How can one binder satisfy acidic, basic and greasy side chains that lie close together? That is the problem posed by this site on a response regulator transcription factor from an uncultured Rhodoblastus species. Its helices and loops offer methionines, leucines and an isoleucine to bury, but among them sit an aspartate, a glutamate and an arginine, which are costly to take out of water without a partner.

The target sequence, which may be one domain of the protein: MTIKKAKKEVTVNACQTTHVVTAHRATRHSLDMLLKLEGYTVKTYGSARSLLAAIDTTDTGCILTDVQLPGMNGLDLLAALNERGVYLPAIVMSGLPDAEIEMTARMRGAVHFFETPLDPEILLAAIRNTFKQTQS

The starting binder, a nanobody (VHH): QVQLQESGGGLVQPGGSLRLSCAASGLIFSKYLASWYRQAPGKERELVATTDPAIDRSQYADSVKGRFTISRDNAKNTVSLQMNSLKPEDTAVYYCNLLLIGSRDRTRYWGQGTQVTVSS

In silico complex, binder last:
Amino acid sequence: MTIKKAKKEVTVNACQTTHVVTAHRATRHSLDMLLKLEGYTVKTYGSARSLLAAIDTTDTGCILTDVQLPGMNGLDLLAALNERGVYLPAIVMSGLPDAEIEMTARMRGAVHFFETPLDPEILLAAIRNTFKQTQS
Amino acid sequence: QVQLQESGGGLVQPGGSLRLSCAASGLIFSKYLASWYRQAPGKERELVATTDPAIDRSQYADSVKGRFTISRDNAKNTVSLQMNSLKPEDTAVYYCNLLLIGSRDRTRYWGQGTQVTVSS
């Protein structure tokens, strides 16, 4: 009777999760494809409330959100996450940037703020930077 | 009808203090980001301070940090700016600003401005 090798070499590949919030369906699809191709686990949401319904303090990764969202805006989302004790680093995007919007985003935990439309290379660099910072 | 009424500007010597106040009516004040801007002659309008509509958290331009304090009172529909250790470089027209972020747009209201002059 041949003893089957029970050992399987487990590759420790912790897929880093990007939680993407944008109301624009085409943008959600494009970001999902781009970020998955780069090796991230991607979860997309059409609204801030749908992310809040799915996320809790055990989740990891980073948040990528628009400011302009239906109902609860992206800045309100960051405040709500802080109230729940969800302190994931956030990348905030706006098609209508203002200084006080960026300033408020940073007060609420944003580590990057960008005007849209955004160069994919700049976005990817920001995400890599964000995960590098949380590892140190 | 939305109205913003600023007060508290004036002439002061360097090192002095002033308190600006902005009273808002005709809107749901607690939903707005409240800010103070200033504009010196020949310069662009710049953000001085902003405060969170829901909690007691604020952010400042580097040039005023530690000297200026923004505060808001949602019950009175007011936002205030306490300005201490004033310098001649603080001379400007100061504007109250309220900003509401919508799903596809934003709504912004400006006060008429109040002059602050810091001169010996």

Every structure and outcome described here comes from computational prediction, and nothing has been measured. Residues are numbered sequentially along each chain, not by an antibody scheme. In each round a script edits the reference, meaning the best design so far, and the edits are kept only if the variant ranks higher.

At the start, the binder's CDR1 and CDR2 loops, helped by its framework, lie along the target helix bearing Glu100, Met103, Thr104, Met107 and Arg108. CDR3 reaches the target's Asp98 and a patch around its Leu75. Both chains have an Ile101 and an Arg108, so watch which is meant. Edits always refer to the binder.

## Round 1: CDR2 and CDR3

Q: What happens with p.Thr50Arg/p.Ile101Gln, which adds a charge to CDR2 and an amide to CDR3?

A: The variant ranks far lower. In the reference, Thr50 rests against target Met103, while the binder's Ile101 nestles among target Val67, Asn73, Leu75 and Ile101. The variant has no reliably predicted binding position. Long polar side chains may suit these mostly nonpolar surroundings poorly, but neither edit can be blamed alone.

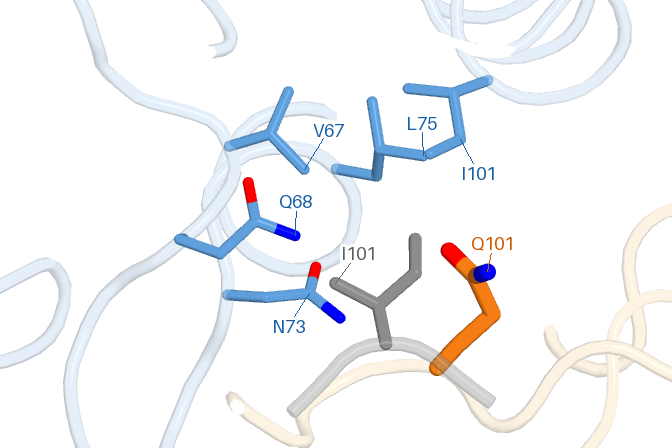
The p.Ile101Gln edit laid onto the reference pose, with the old side chain gray, the new one orange, and target Val67, Gln68, Asn73, Leu75 and Ile101 blue. Here and below, any dashes link polar atoms that lie close in one sampled model; the description keeps to bonds found in a majority of the models.

## Round 2: Threonine at 106

Q: How does p.Arg106Thr, which removes a positive charge from CDR3, affect the design?

A: Predicted affinity is about unchanged, so the reference stays. Arg106 lies against target Leu96 and forms a salt bridge with target Asp98. Threonine only grazes the target's Leu96 and Ile101, and binder Leu99 loses its contact with target Glu100. This salt bridge appears dispensable here, perhaps because the binder's Arg108 also pairs with Asp98.

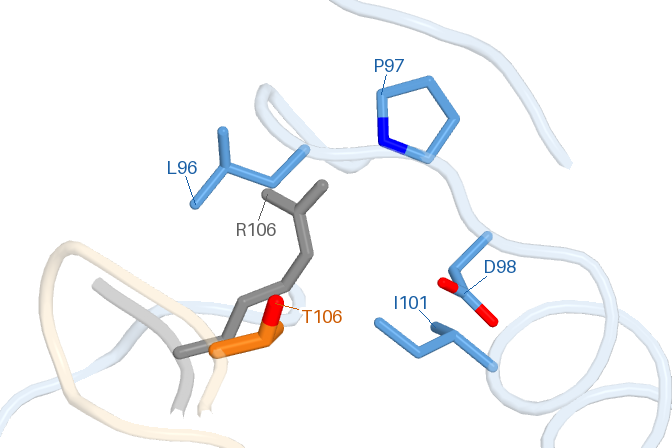
The p.Arg106Thr edit beside target Leu96, Pro97, Asp98 and Ile101.

## Round 3: Methionine at 101

Q: What does p.Ile101Met, a swap between hydrophobic residues in CDR3, do?

A: It is expected to reduce affinity sharply. Isoleucine fits against the patch around target Val67 and Leu75, whereas the methionine variant cannot be placed with confidence. Methionine is longer, unbranched and more flexible, which suggests that shape matters here as well as greasiness.

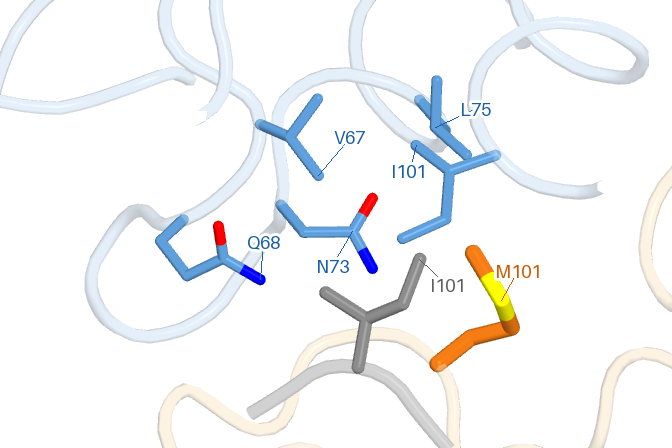
The p.Ile101Met edit overlaid on the reference pose, with target Val67, Asn73, Leu75 and Ile101.

## Round 4: Lysine at 35

Q: How does the binder fare when p.Ser35Lys puts a positive charge in CDR1?

A: It underperforms in silico. Ser35 makes only a glancing contact with target Glu100, and with lysine no dependable complex emerges. An opposite charge nearby does not guarantee a salt bridge, since lysine may lack the room or the angle to form one.

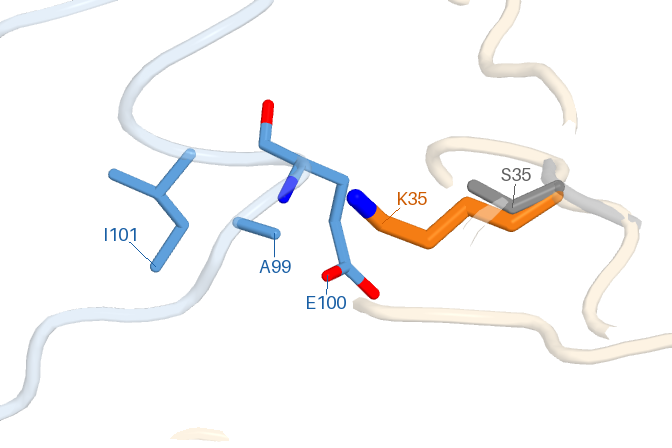
The p.Ser35Lys edit superimposed on the reference pose, near target Ala99, Glu100 and Ile101.

## Round 5: Positions 33 and 52

Q: What follows from p.Leu33Thr/p.Asp52Pro, in CDR1 and CDR2?

A: A large predicted loss follows. In the reference, Leu33 leans on target Thr104 and Asp52 forms a salt bridge with target Arg108. The variant's placement is uncertain. Proline cannot replace that charge and may bend the loop, although its effect is not separated from threonine's.

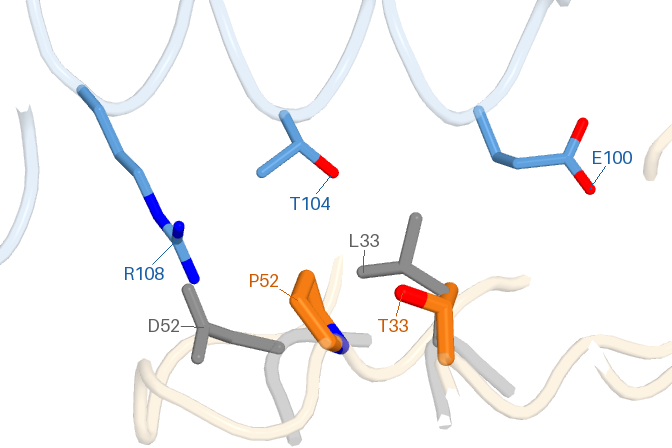
The p.Leu33Thr/p.Asp52Pro edits with target Glu100, Thr104 and Arg108.

## Round 6: Prolines in CDR2

Q: What if p.Pro53Thr/p.Ser58Pro removes one proline from CDR2 and introduces another?

A: The result is expected to be a weaker binder. Pro53 and Ser58 merely brush target Arg108 and Met107, respectively, and the variant has no trustworthy pose, so contacts explain little. Because proline restricts the backbone, either edit could alter the loop's shape.

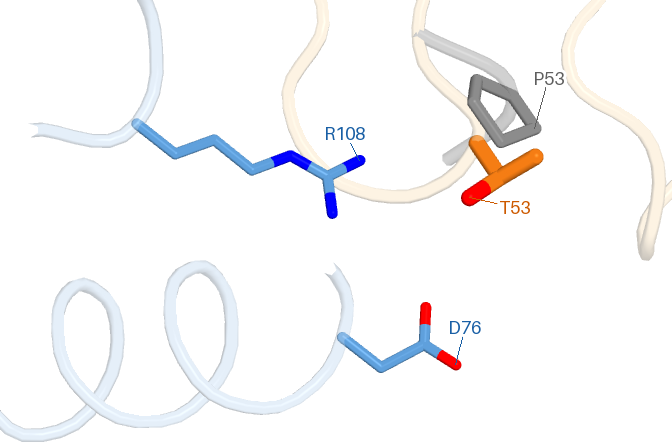
The p.Pro53Thr edit near target Asp76 and Arg108.

## Round 7: Glutamine at 105

Q: What is the effect of p.Asp105Gln, which trades an acid in CDR3 for a neutral amide?

A: The design ranks far below the reference. Asp105 hardly reaches target Leu96, yet replacing it leaves the binding position unresolved. The contacts do not account for this, though aspartate might help hold CDR3 in shape.

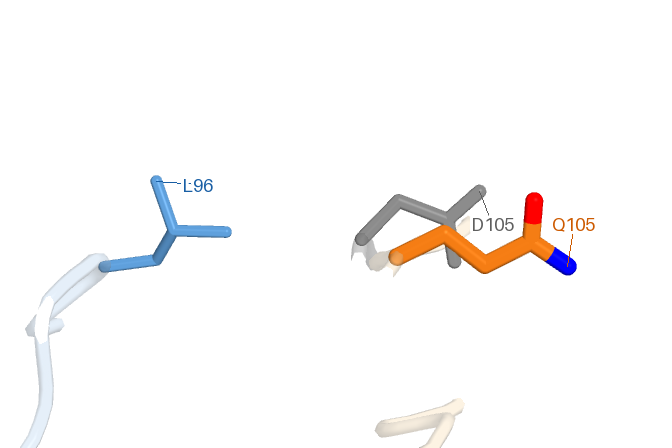
The p.Asp105Gln edit laid onto the reference pose beside target Leu96.

## Round 8: Glycine at 101

Q: How does CDR3 respond when p.Ile101Gly removes a side chain altogether?

A: Predicted affinity falls steeply. Glycine has nothing to replace isoleucine's packing against target Val67, Asn73, Leu75 and Ile101, and no convincing complex is found. Lost nonpolar burial and a floppier loop are both plausible causes.

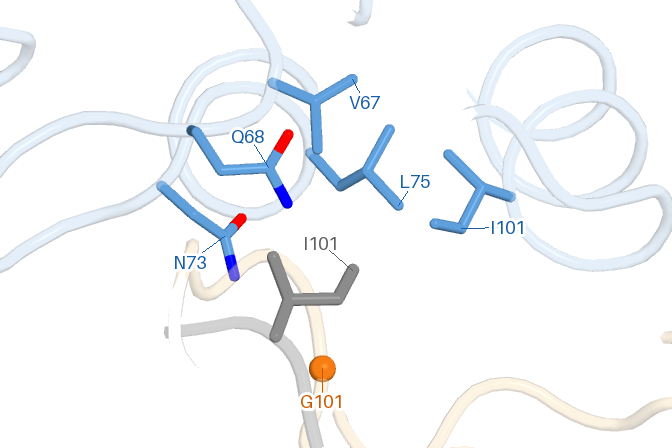
The p.Ile101Gly edit overlaid on the reference pose, facing target Val67, Asn73, Leu75 and Ile101.

## Round 9: Tyrosine at 101

Q: And what does an aromatic ring do in the same place, with p.Ile101Tyr?

A: It underperforms by a wide margin in silico. Isoleucine's fit near target Val67 and Leu75 gives way to an uncertain arrangement. Taken with methionine and glycine, this suggests a patch that needs filling but has little tolerance for extra length or bulk.

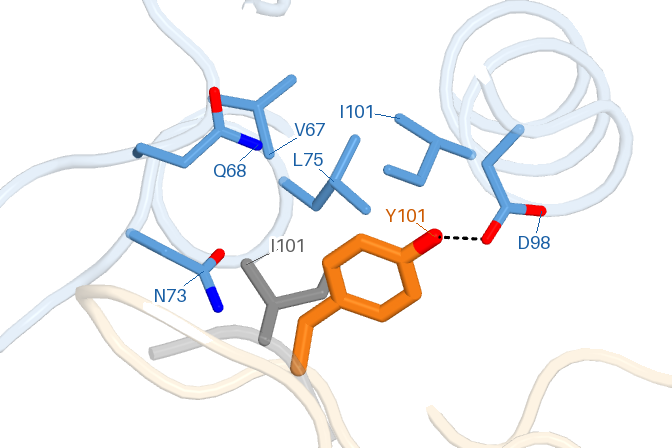
The p.Ile101Tyr edit among target Val67, Asn73, Leu75, Asp98 and Ile101.

## Round 10: An amide and an acid

Q: Where does p.Leu33Asn/p.Asp52Glu rank, making CDR1 more polar while lengthening the acid in CDR2?

A: It ranks much lower. Neither the contact with target Thr104 nor the salt bridge to target Arg108 can be followed into the variant, whose pose is unreliable. Glutamate keeps the charge but may misplace it, and asparagine could also be responsible.

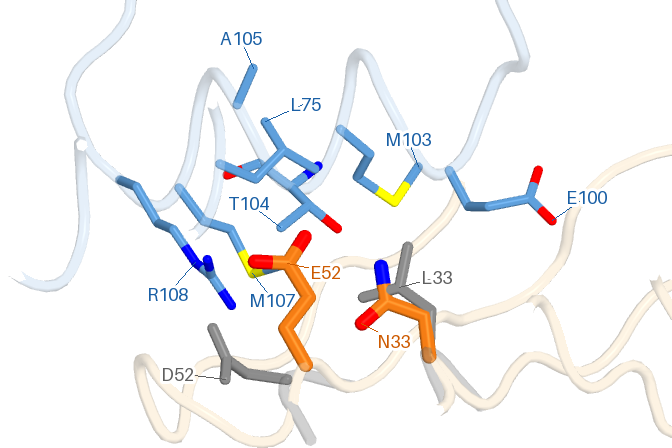
The p.Leu33Asn/p.Asp52Glu edits superimposed on the reference pose, with target residues including Thr104, Met107 and Arg108.

## Round 11: Glycine at 108

Q: What comes of p.Arg108Gly in the binder's CDR3?

A: This edit is expected to reduce affinity greatly. The arginine forms salt bridges with target Asp98 and Glu100, and without it the binder has no well-defined placement. These acids probably favor a positive partner at this position, and glycine may also loosen the loop.

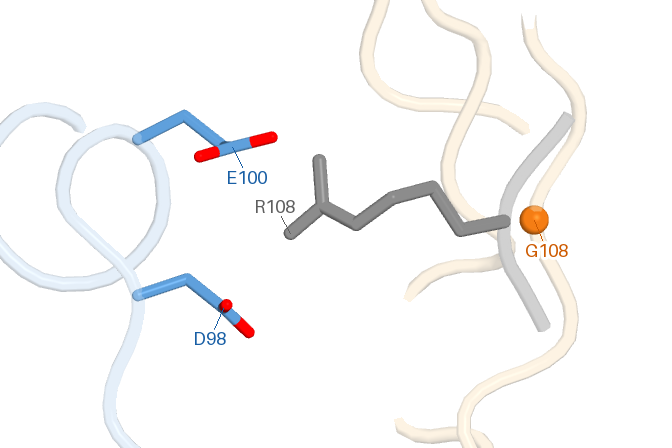
The p.Arg108Gly edit laid onto the reference pose opposite target Asp98 and Glu100.

## Round 12: Positions 35 and 52

Q: How does p.Ser35Gly/p.Asp52Glu perform, trimming a CDR1 side chain and extending one in CDR2?

A: It is expected to be a far weaker binder. The reference has Ser35 just reaching target Glu100 and Asp52 paired with target Arg108, while the variant yields no credible pose. Glutamate at 52 now appears in two large predicted losses, which casts suspicion on it without isolating it.

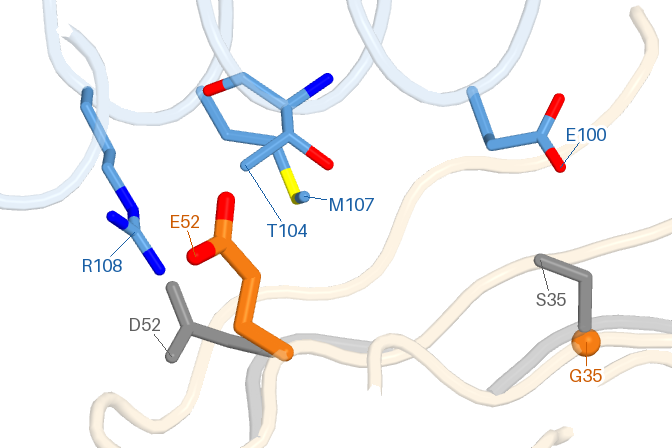
The p.Ser35Gly/p.Asp52Glu edits overlaid on the reference pose, with target Glu100, Thr104, Met107 and Arg108.

## Round 13: Positions 33 and 108

Q: What happens when p.Leu33Pro/p.Arg108Lys puts proline in CDR1 and changes a basic residue in CDR3?

A: The variant ranks higher and becomes the reference. Where Leu33 presses on target Thr104, Pro33 only skims the target's Glu100, Thr104 and Arg108. Lys108 keeps the salt bridge to target Asp98 but not the one to Glu100.

Elsewhere, binder Ser35 now packs against and hydrogen bonds to target Glu100, and binder Ile55 meets target Met107. Both edited residues touch the target less, so the benefit may come from the rest of the interface settling differently. Neither edit can claim it alone.

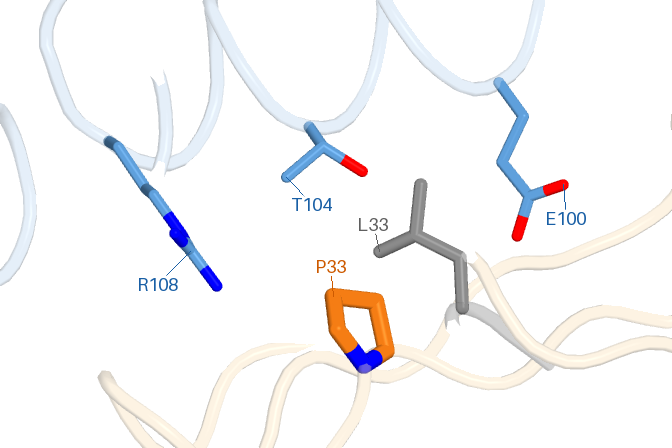
The p.Leu33Pro edit near target Glu100, Thr104 and Arg108.

## Round 14: Leucine at 101

Q: What does p.Ile101Leu do by moving a methyl branch in CDR3?

A: It is expected to enhance affinity, and it is carried forward. Leucine still lies against target Val67, Asn73 and Leu75, although contact with the target's Ile101 drops out of this model. No added contact explains the improvement. Leucine shares isoleucine's size and branched, nonpolar character, and its shape may simply sit more comfortably.

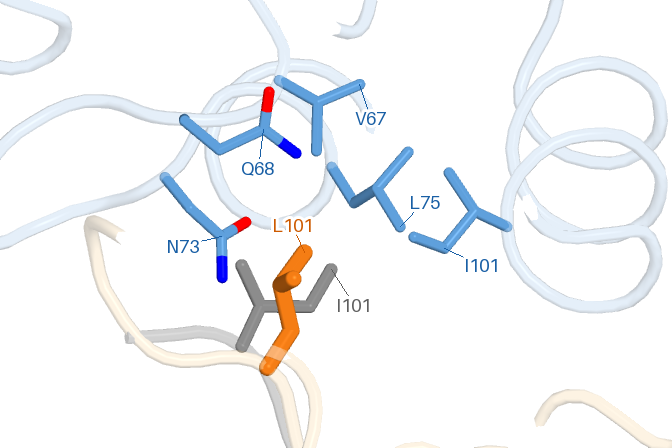
The p.Ile101Leu edit with target Val67, Asn73, Leu75 and Ile101.

## Round 15: Tyrosine at 55

Q: How does the design fare with p.Ile55Tyr, a larger side chain in CDR2?

A: It suffers a large predicted loss. Ile55 sits against target Asn82, Met107 and Arg108. Tyrosine keeps those partners, adds target Ala79 and hydrogen bonds to the backbone of target Leu78. The contacts do not explain the result, a reminder that touching more of the target need not improve a design.

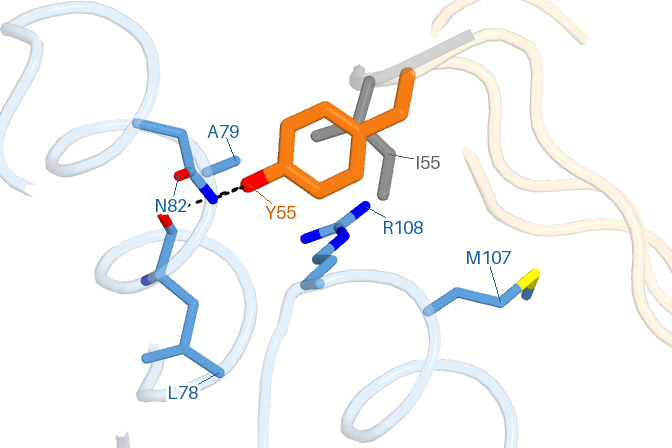
The p.Ile55Tyr edit beside target Leu78, Ala79, Asn82, Met107 and Arg108.

## Round 16: Phenylalanine at 35

Q: What results when p.Ser35Phe replaces a hydroxyl in CDR1 with an aromatic ring?

A: The variant outperforms the reference in silico and replaces it. Phenylalanine gives up serine's hydrogen bond to target Glu100 but still packs against that residue. Binder Arg106 gains packing with target Asp98, while binder Leu47, Asp52 and Gln59 lose contact with target Ala99, Met107 and Met103, respectively. Glutamate has a nonpolar stem, which a rigid ring may cover better than a small serine or a flexible, charged lysine.

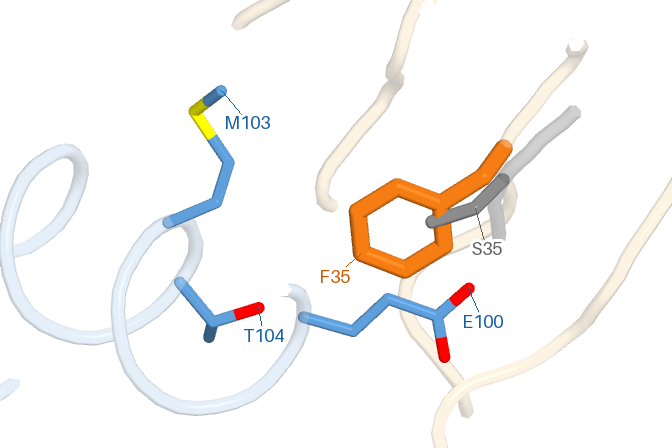
The p.Ser35Phe edit with target Glu100, Met103 and Thr104.

## Round 17: Two serines

Q: Where does p.Phe35Ser/p.Arg106Ser leave the design, with serine back in CDR1 and another in CDR3?

A: It ranks far lower, so both edits are dropped. Ser35 trades the ring's packing for a hydrogen bond to target Glu100. Arg106 bridges target Asp98 and Glu100 in this reference, whereas Ser106 finds no lasting partner. Binder Tyr37 loses its hydrogen bond to target Glu100, and binder Leu99 parts from target Thr104. Renewed packing on target Val67, Met103 and Met107 does not compensate.

Undoing the phenylalanine edit probably explains part of the drop. Arg106, though replaceable in round 2, may also matter more now that binder position 108 is lysine, but this pair cannot establish that.

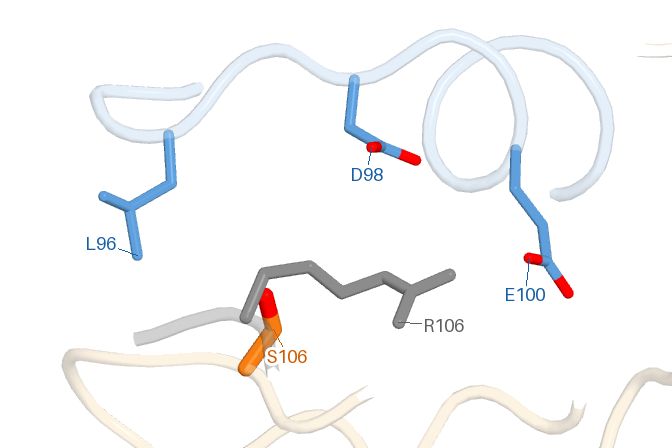
The p.Arg106Ser edit near target Leu96, Asp98 and Glu100.

## Round 18: Asparagine at 50

Q: What is the effect of p.Thr50Asn, a swap between small polar residues in CDR2?

A: The two designs rank about level, and threonine stays. Thr50 rests on target Met103 and Met107, while asparagine only just reaches Met107. That packing therefore seems to contribute little.

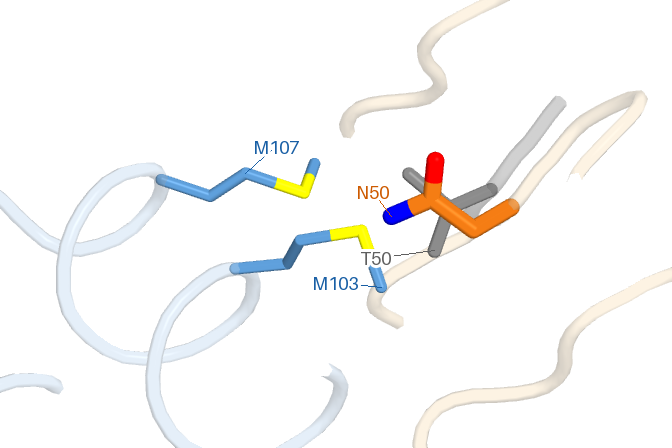
The p.Thr50Asn edit beside target Met103 and Met107.

## What this target wants

The best design is the one from round 16, carrying p.Leu33Pro/p.Ser35Phe/p.Ile101Leu/p.Arg108Lys. It is expected to be a far stronger binder than the starting nanobody, although its interface is predicted with only moderate confidence.

Its sequence: QVQLQESGGGLVQPGGSLRLSCAASGLIFSKYPAFWYRQAPGKERELVATTDPAIDRSQYADSVKGRFTISRDNAKNTVSLQMNSLKPEDTAVYYCNLLLLGSRDRTKYWGQGTQVTVSS

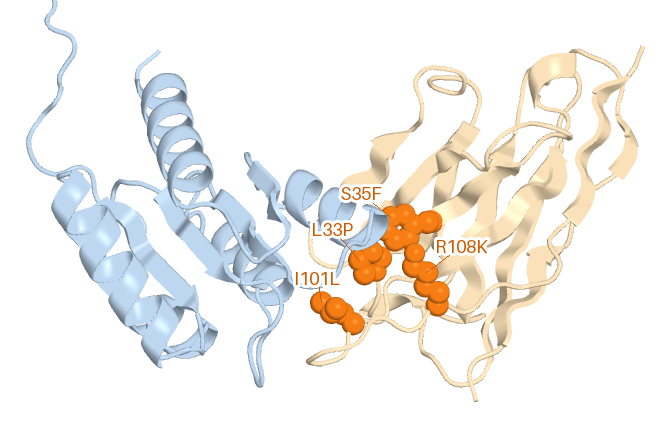
The whole final complex, with the target pale blue, the binder pale orange and the side chains that differ from the start as orange spheres.

The predictions most clearly favor a medium-sized, branched hydrophobic side chain at binder position 101, facing the patch around target Leu75. Leucine does best, while glycine, methionine and tyrosine fare badly.

Around target Asp98 and Glu100, they favor positive charge combined with aromatic packing. The binder's Lys108 and Arg106 supply the charge, with firmer evidence for needing it at 108. Its Phe35 and Tyr37 cover Glu100, and Tyr37 adds a hydrogen bond. Lysine at 35 is disfavored despite the nearby acid.

Further along the helix, the favored design pairs binder Asp52 with target Arg108 and sets binder Ile55 against target Met107 and Arg108. The binder's Leu47, Arg57, Gln59 and Leu99 also engage this helix, though like Tyr37 they are untested. Binder position 50 accepts threonine or asparagine, and Pro33 is supported only together with Lys108.

Within the binder, the predictions argue against tyrosine at 55, glycine at 108 and, on the weaker evidence of paired edits, replacing Asp52 or shifting CDR2's proline. They also favor keeping Asp105, even though it scarcely meets the target.